The target is a response regulatory domain-containing protein from Cytophagales.

Target sequence: MEPRILIIGRNLSVINILIDELEKFGRNVMGATDKPDIERLIQHHNPDLVVLGAGLSDKERDEMLVFLISVKANIKVQLIEKKEKSSPYDMVEFTNRKTVEWKVEQKLGKLIQK

Starting antibody Fv, with heavy (H:) and light (L:) chains each numbered sequentially and prefixed to distinguish their residues from the target's: VH: QVQLQESGPGLVKPSETLSLTCTVSGGSVSSDDDLWGWIRQPPGKGLEWIGSIIGGLLPNYNPSLKSRVTISVDTSKNQFSLKMNSMTAADTAVYYCARARLFDDDDDDDDLAFSFEYWGQGTLVTVSS VL: QSALTQPPSVSGAPGQRVAISCTGSSANIGLLVDIHWYQQLPRTAPKLLIYGSDKRRSGVPDRFSGSQSGTSASLVITGLQPEDEADYFCQSVLVYPLGYVFGTGTKVTVL

Computed backbone of the complex, before any changes:
Amino acid sequence: MEPRILIIGRNLSVINILIDELEKFGRNVMGATDKPDIERLIQHHNPDLVVLGAGLSDKERDEMLVFLISVKANIKVQLIEKKEKSSPYDMVEFTNRKTVEWKVEQKLGKLIQK
Amino acid sequence: QVQLQESGPGLVKPSETLSLTCTVSGGSVSSDDDLWGWIRQPPGKGLEWIGSIIGGLLPNYNPSLKSRVTISVDTSKNQFSLKMNSMTAADTAVYYCARARLFDDDDDDDDLAFSFEYWGQGTLVTVSS
Amino acid sequence: QSALTQPPSVSGAPGQRVAISCTGSSANIGLLVDIHWYQQLPRTAPKLLIYGSDKRRSGVPDRFSGSQSGTSASLVITGLQPEDEADYFCQSVLVYPLGYVFGTGTKVTVL
Repeated sequence: MEPRILIIGRNLSVINILIDELEKFGRNVMGATDKPDIERLIQHHNPDLVVLGAGLSDKERDEMLVFLISVKANIKVQLIEKKEKSSPYDMVEFTNRKTVEWKVEQKLGKLIQK
Repeated sequence: QVQLQESGPGLVKPSETLSLTCTVSGGSVSSDDDLWGWIRQPPGKGLEWIGSIIGGLLPNYNPSLKSRVTISVDTSKNQFSLKMNSMTAADTAVYYCARARLFDDDDDDDDLAFSFEYWGQGTLVTVSS
Repeated sequence: QSALTQPPSVSGAPGQRVAISCTGSSANIGLLVDIHWYQQLPRTAPKLLIYGSDKRRSGVPDRFSGSQSGTSASLVITGLQPEDEADYFCQSVLVYPLGYVFGTGTKVTVL
């Protein structure tokens, strides 16, 4: 089962590159750069994973987290650790790893609810 | 029909690094749905999980061994590997590779998840001068 | 590493019943749902015998059965046969982070 992924970042062309690369792995991914689009996508698609791009400053990340919680109270957001030297491939690897973590959590959740 | 075969040295000197490889057929080491693990058994003793990796992306390690263990995947050869640093006599054991499935297909056999269905034959590693 | 506690050995005559317990702390069994059981014949790799606490793997005789209650699990062998002489291990899963715990192992001897 593939999670629905929302990637949030500053630059739409970078987001589109990430979407293209993640779709090569069979991921179900969408992207947004502004609050109206983010709100619309969350309300209409109810993503399972929300990933904040590495290009957001710490202040921008904090403001975005507050906004996301206001749109959906128990929203789970994934934040990549910032590096001095990062690449789009770092985001692809991070998103793929969080996808696997999500799949494990879903399976463990089924076992616990027995 | 998954088959696993361990390979590597049978003798390692104290303080050196063990390097073992598991060659997989009938499955893919890069699959998100499978967990590839290393388990060891000292002679005459029980089984100890060393660590595992999912899809080449998510390693998990036994906390008592974590500081000296690395598990990695080589997709081109369909192999996964164990490196264990700072070997001592207490690390003498039979080392097994094994596969567990995280997600079976669609529904009914969630109870099989996280069980090791397939095992290699094991390889004895002796740590001695 | 935590371990699930099993008796070191059990024995029985052919045709009799033996039971192997598998017990952990509340953190190990009370939080972890499924217990898997492995049979290990001398000088061979372990083989999955029982999964999901009570389901037999294909090809396992129905004289093997598993159960779980509270913080304890049990493997029962009825109609004990000489080929059942082996080591038996239980196994569970740790949650957050994902990990594996094996039991201490039980040697079954057929008298």

All structures and binding outcomes here were predicted by a computer model, and none was measured.

## Step 1: H:D111S, H:F114Y and L:Y96E

The replacements H:D111S and H:F114Y in CDR-H3, together with L:Y96E in CDR-L3, were predicted to diminish binding. H:D111 had formed a salt bridge with the target's K114, whereas the shorter, uncharged serine found no stable partner. H:F114 had rested against K107, L108 and L111 on a helical stretch of the target, and tyrosine kept K107 and L108 but lost L111. L:Y96 had only grazed E105, and the glutamate made no lasting contact.

Elsewhere, H:D32 settled against K103, H:D33 formed a salt bridge with that lysine, and H:L102 met V104. The lost charge pair and hydrophobic contact may have outweighed these gains, but no single replacement could be blamed. The starting sequence remained the best design so far.

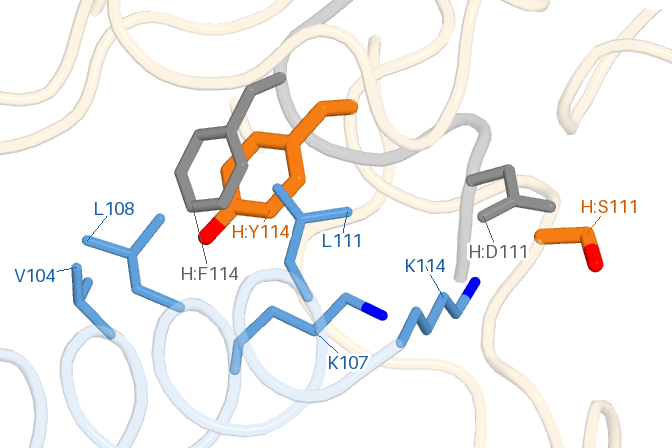
H:F114Y and H:D111S are shown with old side chains in gray, new ones in orange, and the target's V104, K107, L108, L111 and K114 in blue. Dashes in these pictures mark polar contacts in a single prediction; the text goes by what most predictions agree on, which may be fewer bonds.

## Step 2: H:L57I

With H:L57I in CDR-H2, predicted binding was stronger. Leucine had lain against N96 alone, while isoleucine also reached R97 and V100, and the neighboring H:L58 gained contact with R97.

Leucine and isoleucine are equal in size, but isoleucine branches closer to the backbone. That shape probably fitted the helix better, covering V100 and the nonpolar stem of R97. The replacement was carried forward.

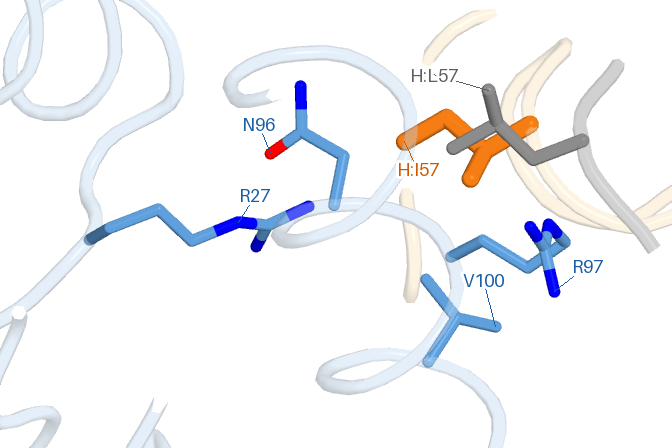
H:L57I is shown with the target's R27, N96, R97 and V100.

## Step 3: H:D110E

H:D110E in CDR-H3 was predicted to be neutral. The aspartate had formed salt bridges with K107 and K110 and had also leaned against K110. Glutamate, with the same charge on a longer side chain, only brushed K107 and L111, while H:F114 picked up V104.

Keeping the charge therefore did not preserve the pairing. Salt bridges exposed to water often contribute little net stability, which might explain why their loss was tolerated. The best design so far kept H:D110.

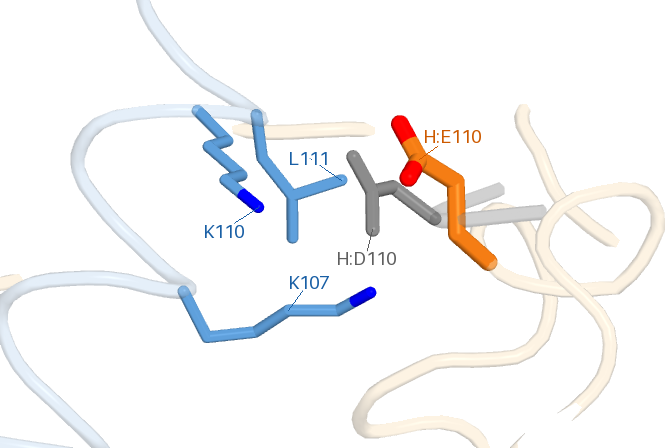
H:D110E is shown with the target's K107, K110 and L111.

## Step 4: H:F103G, L:D34T and L:V95S

Combining H:F103G in CDR-H3, L:D34T in CDR-L1 and L:V95S in CDR-L3 was predicted to boost binding. H:F103 had lain against K103 and K107, and glycine retained just a faint contact with K107. L:D34 had made a salt bridge with K114, whereas threonine merely skimmed L111. At L:95, valine and serine alike were only marginally in contact with L108.

The new contacts appeared at H:L102, which now nestled against K103, V104 and K107, while H:D110 lost its salt bridge with K110. Removing the bulky ring next door may have let the leucine settle onto the helix, although the replacements were never tested separately. All three entered the best design so far.

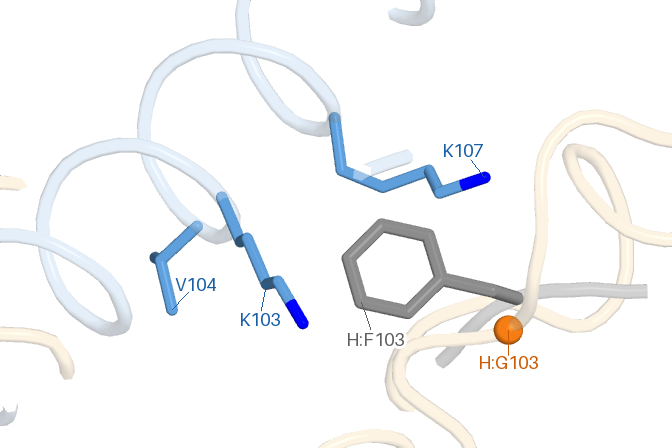
H:F103G is shown with the target's K103, V104 and K107.

## Step 5: H:L102G

H:L102G in CDR-H3 was inferior by the score. Leucine had covered K103, V104 and K107, but glycine hardly reached even K107. The salt bridge between H:D105 and K110 also disappeared.

Besides removing a side chain, this replacement put a glycine directly beside H:G103. Consecutive glycines allow a backbone considerable freedom, so the cost may have come from a looser loop as well as from lost contact. Leucine was retained.

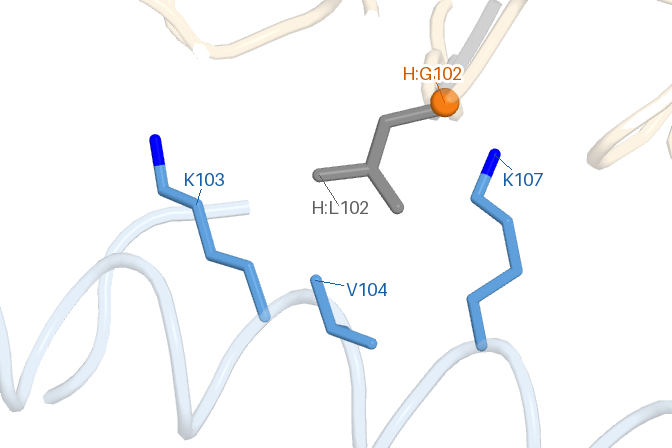
H:L102G is shown with the target's K103, V104 and K107.

## Step 6: H:I57V

Predicted binding was essentially unchanged by H:I57V in CDR-H2. Valine sat against N96, R97 and V100 just as isoleucine had, and H:D32 gained close contact with K103.

Valine is smaller by one carbon but shares isoleucine's branch at the beta carbon. Given that leucine had covered less of this patch, the position of the branch seemed to matter more than the extra carbon. The best design so far still carried H:I57.

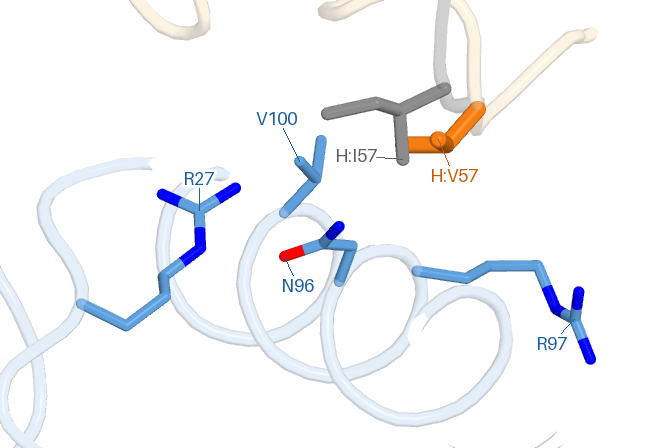
H:I57V is shown with the target's R27, N96, R97 and V100.

## Step 7: H:F114M

The CDR-H3 replacement H:F114M was expected to hurt binding. Phenylalanine had spanned K107, L108 and L111, whereas methionine reached only K107 and L108.

Methionine is hydrophobic too, but its narrow, flexible chain probably could not cover the leucine patch as a flat ring did. Tyrosine had also lost L111 in step 1, albeit alongside other replacements, which suggested that an aromatic ring alone was no guarantee of a fit. H:F114 stayed.

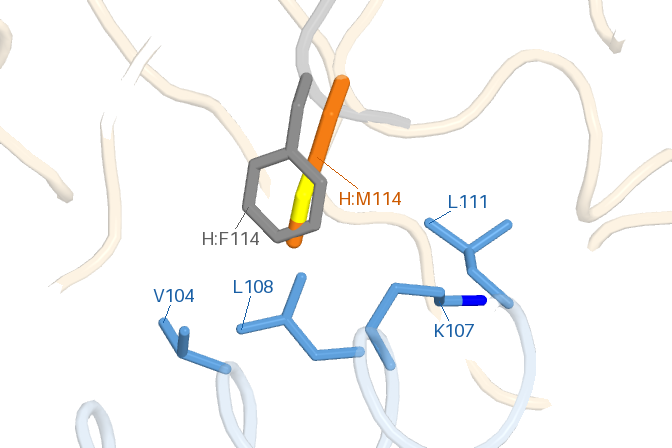
H:F114M is shown with the target's V104, K107, L108 and L111.

## Step 8: H:D32E

H:D32E in CDR-H1 was predicted to be beneficial. Both aspartate and glutamate formed salt bridges with R27 and K103, and both lay close to the like-charged E2. The only other difference was that H:L102 no longer rested against K103.

These contacts did not explain the gain. The longer side chain might have placed its carboxylate more comfortably between the basic residues, but that remained conjecture. H:E32 became part of the best design so far.

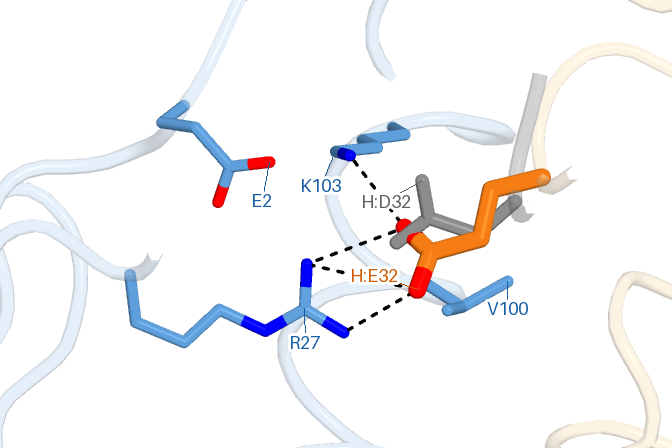
H:D32E is shown with the target's E2, R27, V100 and K103.

## Step 9: H:I54M, H:L58E and H:D111N

When H:I54M and H:L58E in CDR-H2 were joined by H:D111N in CDR-H3, predicted binding was much weaker. Methionine at H:54 kept isoleucine's contact with V100 and added V104. H:L58 had lain across R97, V100 and E101, but glutamate held only V100 and brought its negative charge close to that of E101. At H:111, the salt bridge with K114 became a hydrogen bond, and elsewhere H:L102 regained K103.

Placing a carboxylate on a nonpolar patch beside another carboxylate was a plausible cause, since it would add repulsion to the cost of shedding water. The lost charge at H:111 or the altered shape at H:54 could also have contributed. None of these replacements was kept.

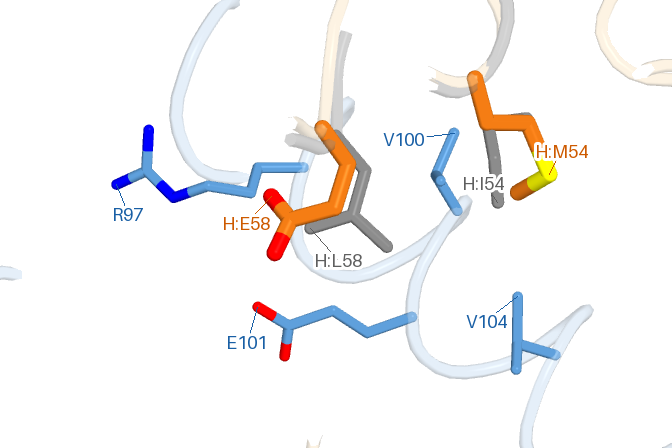
H:L58E and H:I54M are shown with the target's R97, V100, E101 and V104.

## Step 10: H:D110E

H:D110E, now made on the updated best design so far, again left predicted binding about the same. In this background the CDR-H3 aspartate had a salt bridge with K107 only. Glutamate gave that up and made glancing contact with K110 and L111.

The agreement with step 3 strengthened the inference that precise ion pairing here added little. Both residues were acidic, however, so the value of a negative charge near these lysines went untested. Aspartate remained.

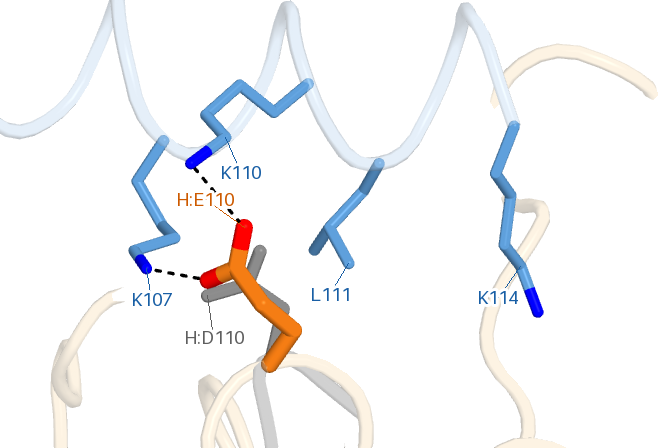
H:D110E is shown with the target's K107, K110, L111 and K114.

## Step 11: H:I57G

H:I57G in CDR-H2 was predicted to be strongly deleterious. Isoleucine had fitted against N96, R97 and V100, and glycine maintained no contact with the target. H:L102 returned to K103, evidently without making up the difference.

Trimming this side chain to valine had been tolerated, but removing it presumably left the patch uncovered and may have loosened the loop. This pointed to H:57 as an anchor of the modelled interface, and isoleucine was kept.

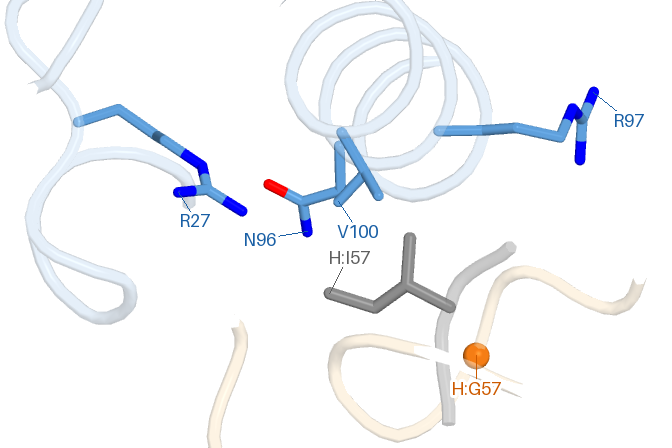
H:I57G is shown with the target's R27, N96, R97 and V100.

## Step 12: H:D104Y

By the score, H:D104Y in CDR-H3 was neither superior nor inferior. Aspartate had scarcely met K107, while tyrosine lay against K103, and the backbone of H:G103 gained a hydrogen bond to K107. At the same time, H:L102 lost V104 and K107, and H:A113 lost K107.

An aromatic ring can sit well along a lysine's hydrocarbon stem, but here the loop appeared to trade old contacts for new ones of similar worth. The replacement was not carried forward.

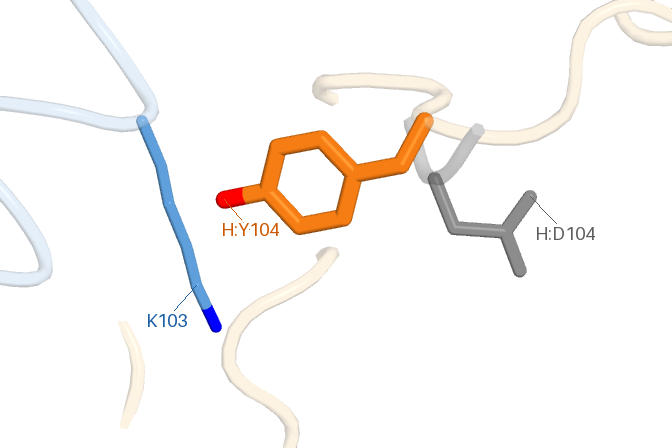
H:D104Y is shown with the target's K103.

## Step 13: H:L102S

The effect of H:L102S in CDR-H3 was predicted to be neutral. Leucine had rested against V104 and K107, and the small, polar serine kept only a slight contact with K107.

Serine thus gave up much the same contacts as glycine had in step 5, without the predicted penalty. This fitted the idea that glycine's flexibility had been the problem, although leucine had also been covering K103 in that earlier background. The best design so far was unchanged.

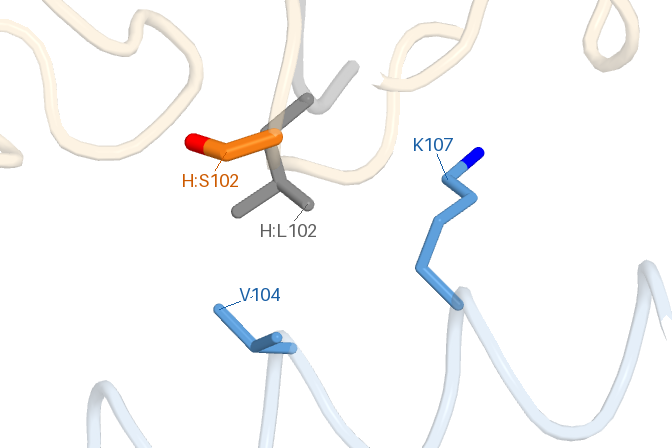
H:L102S is shown with the target's V104 and K107.

## Step 14: H:L102V

H:L102V, at the same CDR-H3 position, was expected neither to help nor to hurt. The shorter valine only grazed V104 and K107, where leucine had made full contact, and H:L58 lost R97.

With serine and valine both tolerated, neither size nor hydrophobicity appeared essential here. A residue can contact the target in a model and still contribute little to predicted binding. Leucine stayed in place.

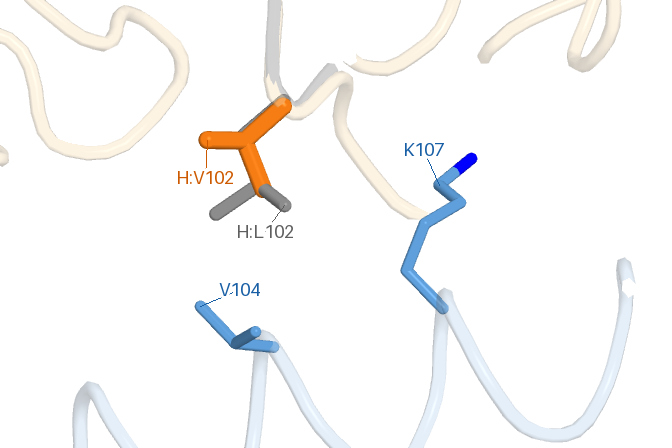
H:L102V is shown with the target's V104 and K107.

## Step 15: L:S95D

L:S95D in CDR-L3 made no appreciable difference to predicted binding. Serine and aspartate both sat at the fringe of L108.

A charge pressed against a leucine would usually be costly, but this position probably lay far enough out for the carboxylate to remain in water. Serine was retained.

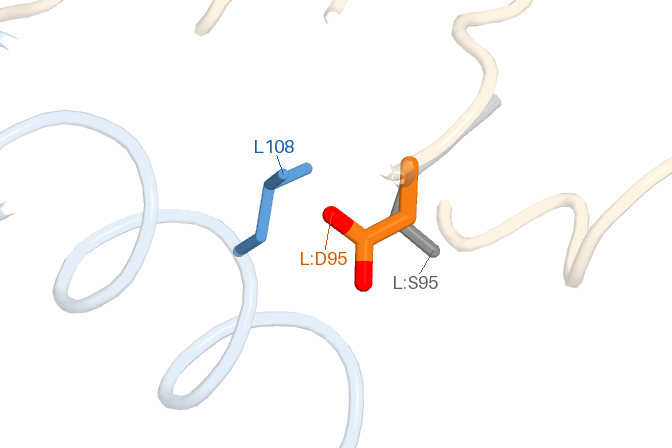
L:S95D is shown with the target's L108.

## The final design

The best design overall came from step 8 and carried H:D32E, H:L57I, H:F103G, L:D34T and L:V95S. Its predicted binding was much stronger than that of the starting antibody, and its interface was modelled with confidence.

Final sequence: VH: QVQLQESGPGLVKPSETLSLTCTVSGGSVSSEDDLWGWIRQPPGKGLEWIGSIIGGILPNYNPSLKSRVTISVDTSKNQFSLKMNSMTAADTAVYYCARARLGDDDDDDDDLAFSFEYWGQGTLVTVSS VL: QSALTQPPSVSGAPGQRVAISCTGSSANIGLLVTIHWYQQLPRTAPKLLIYGSDKRRSGVPDRFSGSQSGTSASLVITGLQPEDEADYFCQSVLSYPLGYVFGTGTKVTVL

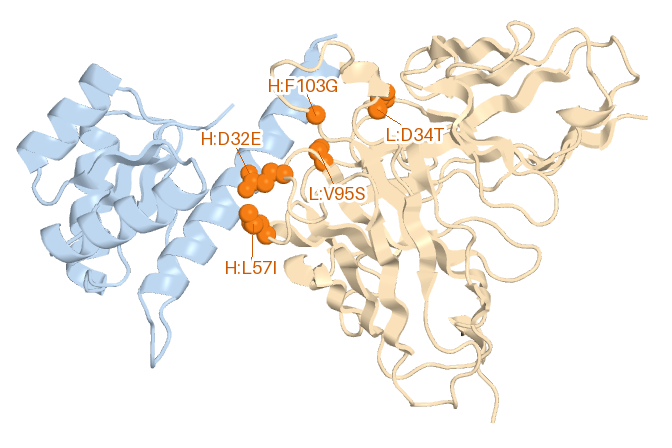
The final complex is shown with the target in pale blue, the binder in pale orange, and side chains that differ from the start as orange spheres.

## What this target wants from a binder

The predictions favored nonpolar coverage of the helical surface from N96 to I112. At one end, H:57 did best with a beta-branched side chain, isoleucine or valine, against N96, R97 and V100, with H:I54 and H:L58 covering V100 alongside it. At the other end, phenylalanine was preferred at H:114 over K107, L108 and L111. L:V33 covered L111 and I112, and L:L98 met V104, though neither position was varied.

Acidic residues paired with the surrounding basic side chains. Glutamate was favored over aspartate at H:32, facing R27 and K103. Aspartate at H:111 looked worth keeping for K114, although it was only ever replaced in combinations, and the same caveat applied to the favored set of H:G103, L:T34 and L:S95. H:110 accepted either acid, H:104 accepted tyrosine, L:95 accepted aspartate, and H:102 accepted serine or valine.

The predictions argued against glycine at H:57 or H:102, against methionine at H:114 and, less certainly, against an acid at H:58, where it would face the target's E101.